Scientist: A helical glutamine stands out at this site, hydrogen-bonded to the backbone of the antibody's CDR-H3. The target is a Novispirillaceae transcriptional regulator with an XRE-family helix-turn-helix domain, and each chain is numbered sequentially.

Target: MTTEKDPDPIDVHVGSRMQLRRTLLGMTQEQLAKAIGVSFQQVQKYERGLNRLSASRLFDVCQALGVSITYFFEDVPEDVLRGRKRNADVSDPEALGGKARRPSGDLMAKTESLELVRSYWHMPSSQREKVRALIDTLARASKV

Starting Fv: VH: QITLKESGPTLVKPTQTLTLTCTFSGFSLSRRVVFVSWIRQPPGKALEWLASILGNVVNWYNPSLKSRLTVTKDTSKNQVVLTMTNMDPVDTATYYCARIIFGILAYWGQGTLVTVSS VL: DIQMTQSPSSLSTSVGDRVTITCRASQDVSSFRAWYQQKPGKAPKLLIYDASTLQSGVASRFSGSGSGTDFTFTISSLQPEDVATYFCQQYHGLPLTFGQGTKLEIK

In silico complex, binder last:
């Protein structure tokens, strides 16, 4: 019964995509580490999903591996995606008043998912339409 | 804001070695890892990728030309340098350097035409 | 090597017409595909990347669609300034490879 220390399945997937692309380019883990300014051990942990990639680190990885960010979320297994939709965040003490309730996270019950949803709704509706179109395109690409 | 410019000889004799430089303006190669490709286009023909360089970390070469190509970085001159040995008239082309952004050749130099003839 | 076969090699059509250019990759390139416009004497200009994403500053009449093996570039309503040669490109793998180009002219 592995608990709170288990890697997030999304981080495992991102790490496997990183390893795949790096290997296709003929790069060693040491070369990737040098390109993104981290230790060799950090790259090993990223590729095993043991460390999360911050947005800034993911940006550097995308540049070094010659891919856009969508690459890392292609081919996510359906059961992993389905598991994200069932997550609920019941840890928010501010929800006691009813008006301050945090939205339920279903796909990613982490700060990243909530920030994505908040950012989406901060946009004017015309920008939201463009974002939905992009997401739809990315989802189709990831069902290969 | 970041620009690239190719420079080098416009006429080369067969068997000679071509050296082209790609000079960056708008940032310093000593401070950033830059992903750059060299691409050529024979007159009226398709683009052909020659080589890429990721900082001081990795060089990649077109396998069909690998023995003839070298790409290096000259940080002191803010340049990426392509060397191509044993030039032949079929190598007559416009040579471009381009900056790779997330795998995409997003920013291109103006190109330099290199003619190989006796 | 991933071969990119582009068709047609040339196309002559009228202002306002819908233009479709196709590219076939010898292997699935997923979303790692781009389209470029090249006018005589100039470097290629990126129009579309990641299969269907328009580059900043590119007109909305340009679009990309299709699969990682059979994909299309469309101009919904041809304008006079669109006279150029168009290339597909894959960046799924090395060597980077390009279609042979489609020369687009106006009747």
């Amino acid at each position: 019964m592995t608990t709170e220390k288990d890697p997030d399945p999304i981080d495992v997937h991102v790490g496997s995509r990183m390893q795949l692309r790096r290997t296709l380019l003929g790069m060693t883990q040491e070369q990737l580490a040098k390109a993104i300014g981290v230790s060799f051990q950090q790259v090993q942990k990223y590729e095993r999903g043991l460390n999360r990639l911050s947005a800034s680190r993911l940006f550097d990885v995308c540049q070094a591996l010659g891919v856009s960010i969508t690459y890392f979320f292609e081919d996510v297994p359906e059961d992993v995606l389905r598991g994200r939709k069932r997550n609920a965040d019941v840890s928010d003490p501010e929800a006691l008043g009813g008006k301050a309730r945090r939205p339920s996270g279903d796909l990613m019950a982490k700060t990243e998912s909530l920030e994505l949803v908040r950012s989406y709704w901060h946009m004017p509706s015309s920008q939201r339409e463009k974002v939905r179109a992009l997401i739809d395109t990315l989802a189709r690409a990831s069902k290969v | 804001q970041i620009t690239l410019k190719e420079s080098g000889p416009t006429l080369v004799k067969p068997t000679q070695t071509l050296t082209l430089t790609c000079t960056f303006s708008g940032f310093s190669l000593s401070r950033r890892v830059v992903f750059v490709s060299w691409i050529r286009q024979p007159p009226g023909k398709a683009l052909e990728w020659l080589a890429s360089i990721l900082g001081n970390v990795v060089n990649w070469y077109n396998p069909s030309l690998k023995s003839r190509l070298t790409v290096t970085k000259d940080t002191s001159k803010n340049q990426v340098v392509l060397t191509m040995t044993n030039m032949d008239p079929v190598d007559t082309a416009t040579y471009y350097c381009a900056r790779i952004i997330f795998g995409i050749l997003a920013y291109w130099g103006q190109g330099t035409l290199v003619t190989v003839s006796s | 090597d991933i071969q990119m076969t582009q068709s047609p090699s040339s196309l002559s059509t009228s202002v306002g017409d819908r233009v479709t250019i196709t590219c076939r990759a010898s292997q699935d390139v997923s979303s790692f595909r781009a389209w470029y416009q090249q006018k005589p004497g100039k470097a290629p200009k990126l129009l579309i990347y990641d299969a269907s994403t328009l580059q900043s500053g590119v007109a909305s009449r340009f679009s990309g669609s299709g699969s990682g093996t059979d994909f299309t570039f469309t101009i919904s309503s041809l304008q006079p300034e669109d006279v150029a040669t168009y290339f597909c490109q894959q960046y799924h793998g090395l060597p980077l490879t390009f279609g042979q180009g489609t020369k687009l002219e106006i009747k």

Colleague: That is target Q63. Every structure and effect on binding here is a computed estimate, not a measurement.

Scientist: Could VH F102Y weaken the interaction?

Colleague: Yes, it is predicted to weaken it greatly. VH F102 rests against target F59, C62 and Q63, with its backbone bonded to Q63. Tyrosine's hydroxyl may fit poorly there, but the variant has no reliable placement to inspect.

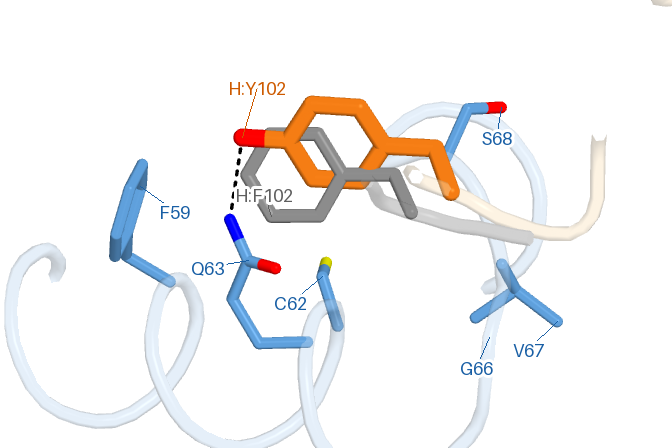
VH F102Y near target F59, C62 and Q63, with the old side chain gray, the new one orange and target residues blue. Only one of the repeated predictions is pictured each time, with dashes for its possible hydrogen bonds; the text goes by what most predictions agree on, which may be fewer bonds.

Scientist: With VH W60R, would you call the binder stronger or weaker?

Colleague: Much weaker, by prediction. In CDR-H2, W60 covers target L25 and M27 and hydrogen-bonds to the L25 backbone. Arginine leaves the binding mode uncertain, perhaps because this greasy patch needs the broad indole ring.

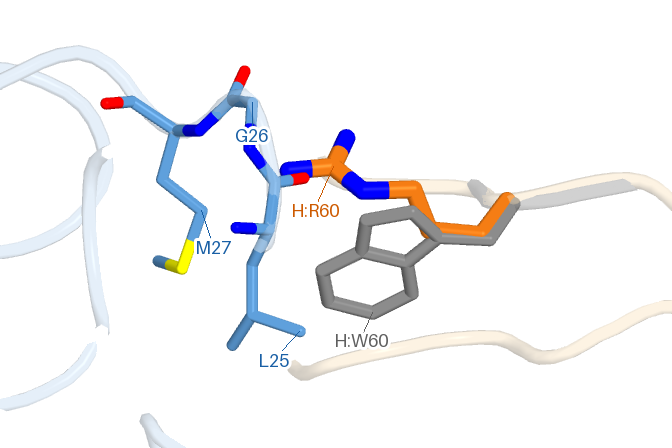
VH W60R laid onto the parent pose, beside target L25, G26 and M27.

Scientist: Does VH F35I with VH F102E render the binder less effective?

Colleague: No, it should be about equally effective, and the parent sequence stays. VH position 35, in CDR-H1, still only grazes the target. VH E102 trades the ring's contacts for target S68, and both CDR-H3 bonds to Q63 disappear. Meanwhile VH V33 gains target D60 and A64, and VH L54 gains target A35. These may compensate, but the two substitutions' effects cannot be separated.

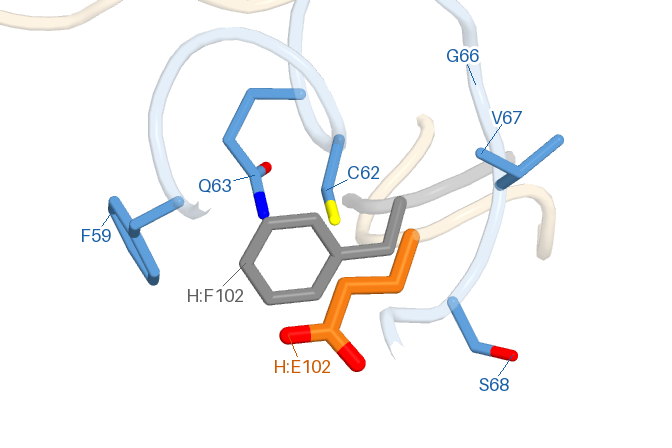
VH F102E near target F59, C62, Q63 and S68.

Scientist: Is VH W60F with VH G103S expected to enhance or reduce affinity?

Colleague: It is expected to reduce it sharply, and no dependable pose emerges. Phenylalanine cannot donate tryptophan's hydrogen bond to target L25, while serine adds bulk where CDR-H3 skims target G66 and V67. Either could be responsible.

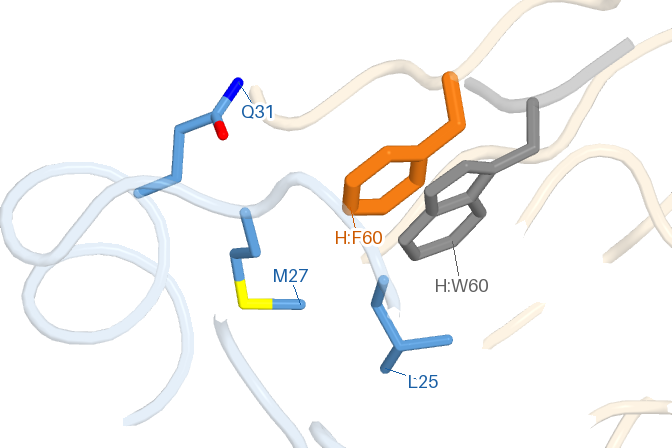
VH W60F near target L25, M27 and Q31.

Scientist: How should VL S31I with VL G93T rank against the parent sequence?

Colleague: Below it in predicted binding. In CDR-L1, S31 hydrogen-bonds to target E74, whereas isoleucine merely leans on it. VL position 93 makes no lasting contact either way. Losing a polar partner for the carboxylate may outweigh a new backbone bond between VH G103 and target G66.

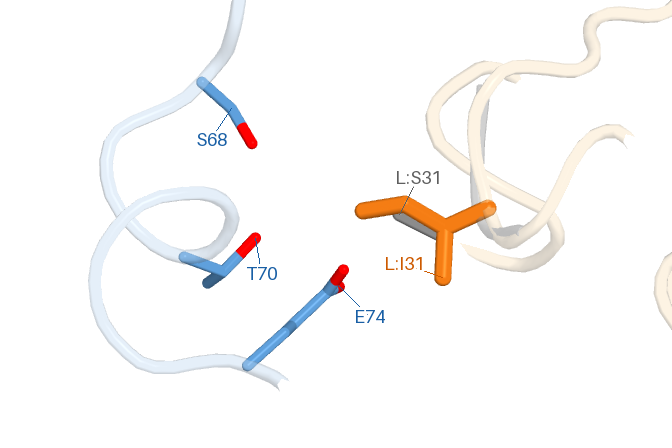
VL S31I near target S68, T70 and E74, with the parent laid onto the new pose.

Scientist: Could VH I100T with VL S31D weaken the interaction?

Colleague: Yes, a large loss is predicted. In the parent sequence, the VH I100 backbone bonds to target Q63, and VL S31 to target E74. Aspartate could repel E74, but the variant cannot be placed confidently, and threonine may contribute too.

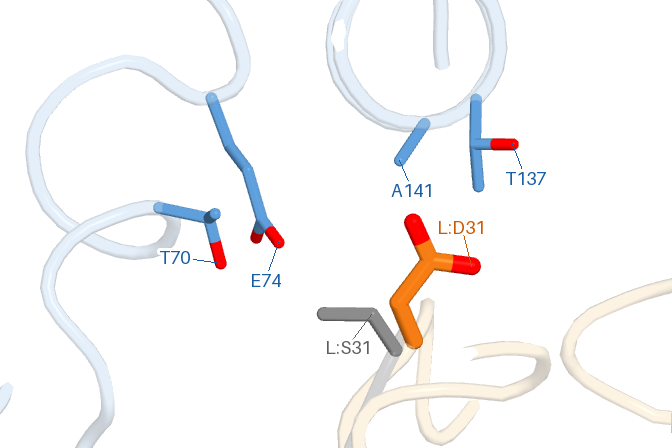
VL S31D laid onto the parent pose, near target T70 and E74.

Scientist: Would VH F102L make a stronger or weaker binder?

Colleague: Weaker, as modelled. Leucine keeps target F59, C62 and the backbone bond to Q63, but packs against S68 instead of Q63. Elsewhere VH V58 loses target M27, while VH V33 gains target D60 and VL H92 gains target L24. The flat ring may simply fit this surface better.

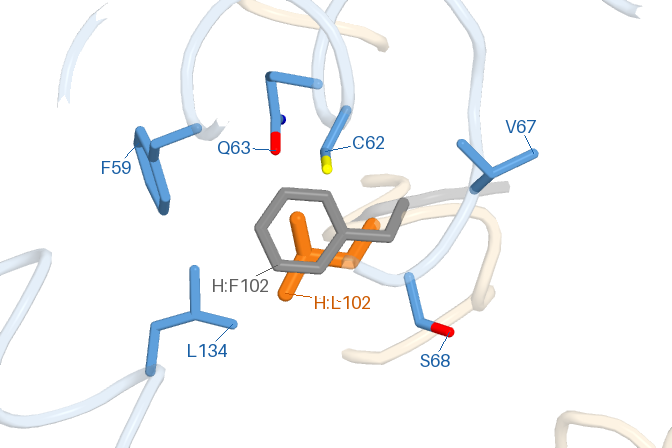
VH F102L near target F59, C62, Q63 and S68, with the parent laid onto the new pose.

Scientist: Does VH G103Q make the binder less effective?

Colleague: Yes, it is predicted to be less effective. Glutamine presses on target G66, which glycine only brushes, and the pose shifts. VL H92 picks up target L24, but VH F102 leaves target F59 and both CDR-H3 bonds to Q63 break. There seems to be little room for a side chain.

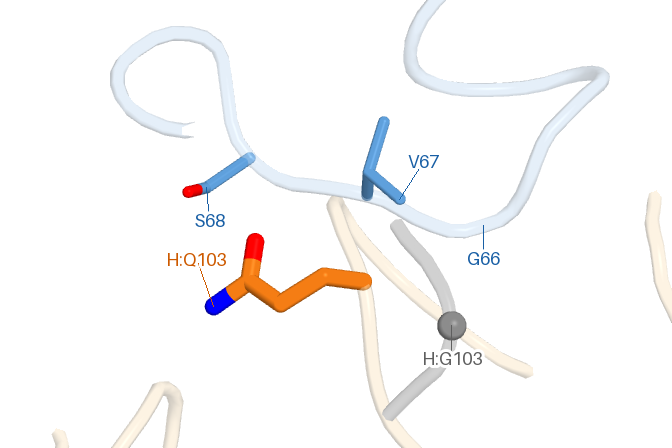
VH G103Q near target G66, V67 and S68, with the parent laid onto the new pose.

Scientist: Is VH F35Q expected to be affinity-enhancing or affinity-reducing?

Colleague: Expected to be enhancing, so it joins the parent sequence. Both residues only graze target Q63 and A64, and the two CDR-H3 bonds to Q63 are lost, so the contacts do not explain the gain. A flexible amide may be easier to accommodate here than a bulky ring.

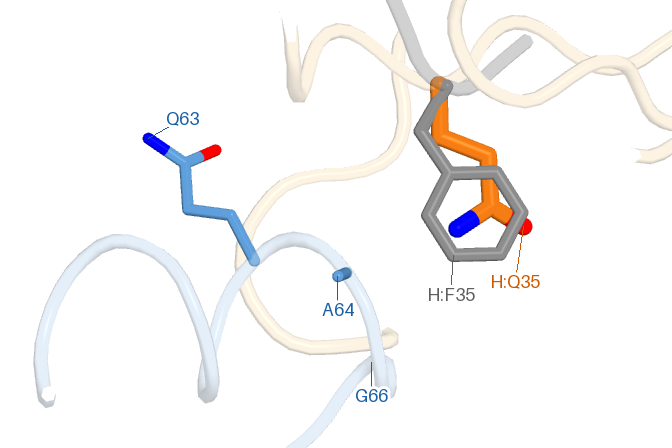
VH F35Q near target Q63, A64 and G66.

Scientist: Where does VH G103L with VL D50G rank against that parent sequence?

Colleague: Below it, by prediction. Leucine reaches target L25 and G66, VH Q35 bonds to the backbones of target Q63 and A64, and VL F32 meets target R21. However, glycine in CDR-L2 gives up the aspartate's hydrogen bond to target S68. That loss, crowding by leucine, or both may outweigh the added contacts.

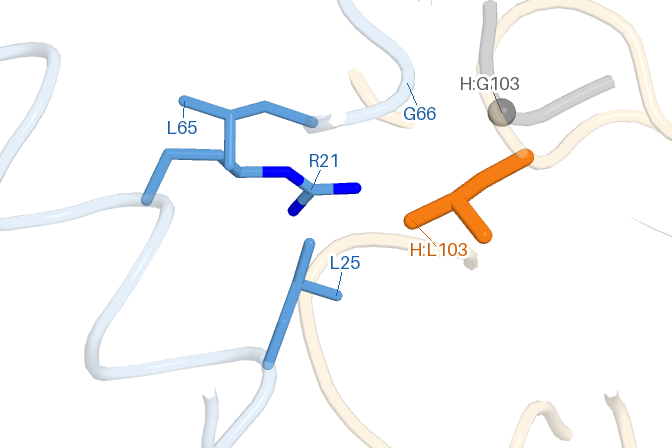
VH G103L near target R21, L25 and G66, with the parent laid onto the new pose.

Scientist: Could VH I104A weaken the interaction?

Colleague: Unlikely; it is predicted to strengthen it, and it is carried forward. Neither residue holds a contact with the target, though VH L54 now meets target A35. Trimming the side chain may let CDR-H3 settle better, an indirect effect the contacts cannot establish.

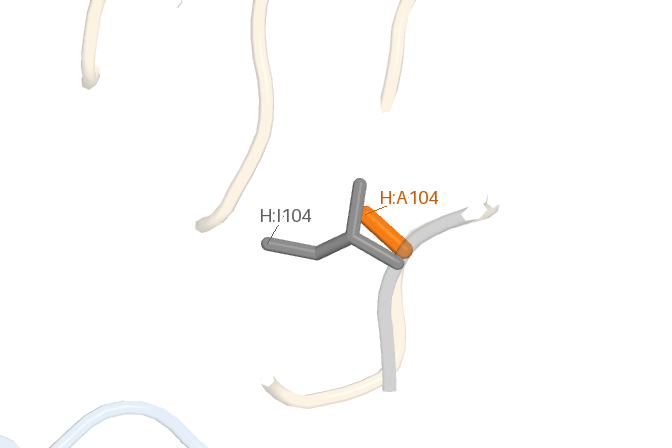
VH I104A with the parent laid onto the new pose and no target residue near enough to draw.

Scientist: With VL F32L and VL H92Y, would you call the result stronger or weaker?

Colleague: Stronger in the prediction, and both enter the parent sequence. Leucine keeps target V67 and Y71 but gives up the ring's contact with R21. Tyrosine, in CDR-L3, retains the backbone bond to target R21 and adds packing against L24. That nonpolar contact could help, although neither substitution is tested alone.

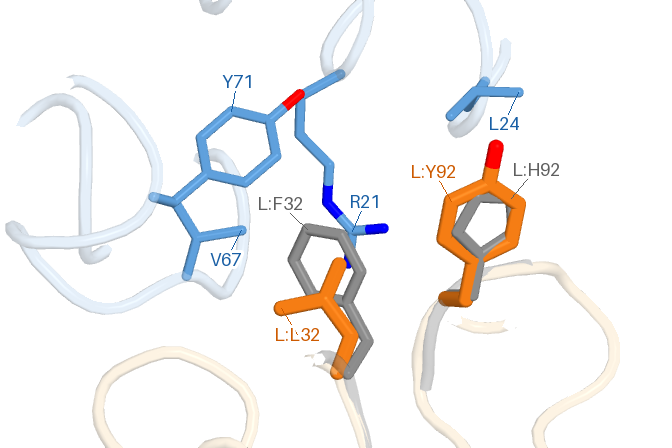
VL F32L and VL H92Y near target R21, L24, V67 and Y71, with the parent laid onto the new pose.

Scientist: Does VH R31K render the binder less effective?

Colleague: No, predicted binding is about equal, and the parent sequence keeps arginine. Neither side chain steadily engages the target, which may explain the tolerance, although neighbouring VH R32 and V33 lose touch with target I36.

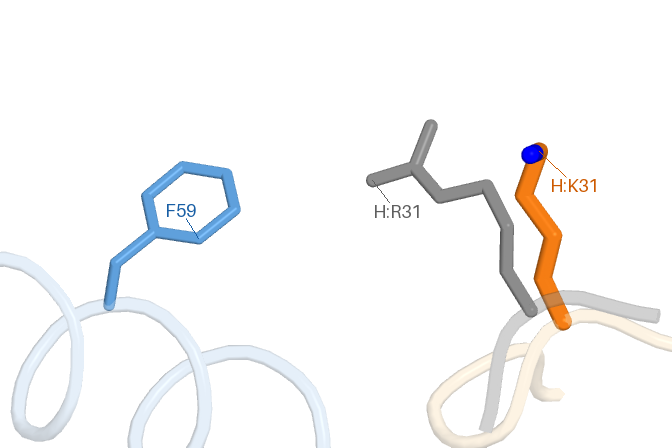
VH R31K shown with target F59.

Scientist: Would you expect VL D50L to enhance or reduce affinity?

Colleague: I expect it to reduce affinity. VL D50 hydrogen-bonds to target S68 and T70 while sitting near the like charge of E74. Leucine removes that repulsion but hardly reaches any of them, suggesting the bonds are worth more than the charge costs.

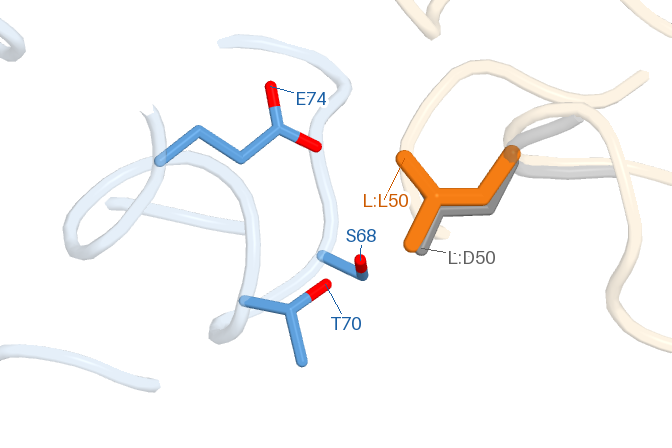
VL D50L near target S68, T70 and E74, with the parent laid onto the new pose.

Scientist: Which design ranks highest overall?

Colleague: The one combining VH F35Q and I104A with VL F32L and H92Y. It has a confidently modelled interface and is predicted to bind far better than the start.

Its sequence: VH: QITLKESGPTLVKPTQTLTLTCTFSGFSLSRRVVQVSWIRQPPGKALEWLASILGNVVNWYNPSLKSRLTVTKDTSKNQVVLTMTNMDPVDTATYYCARIIFGALAYWGQGTLVTVSS VL: DIQMTQSPSSLSTSVGDRVTITCRASQDVSSLRAWYQQKPGKAPKLLIYDASTLQSGVASRFSGSGSGTDFTFTISSLQPEDVATYFCQQYYGLPLTFGQGTKLEIK

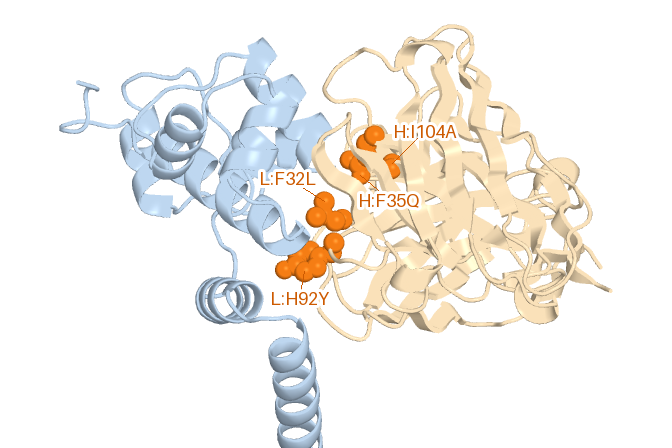
The whole final complex, with the target pale blue, the binder pale orange and side chains that differ from the start as orange spheres.

Scientist: What does this target want from a binder?

Colleague: The predictions favor phenylalanine at VH 102 against target F59, C62 and Q63, and tryptophan at VH 60 over target L25 and M27. They prefer glutamine at VH 35, which bonds to the target Q63 backbone in the final model, where the VH F102 backbone bond to Q63 is also present. Nearby, small residues do best: glycine at VH 103 and alanine at VH 104. VH R32, V33, L54, V57 and V58 add packing around target Q31, A35 and I36, though no trial varies them.

On VL, they favor hydrogen-bonding side chains, with S31 facing target E74 and D50 facing target S68 and T70. The pair VL L32 and Y92 covers target V67, Y71 and L24, while the CDR-L3 backbone holds target R21. They argue against tyrosine or leucine at VH 102, arginine at VH 60, bulk at VH 103 and leucine at VL 50, and, less certainly because those trials are paired, against isoleucine or aspartate at VL 31.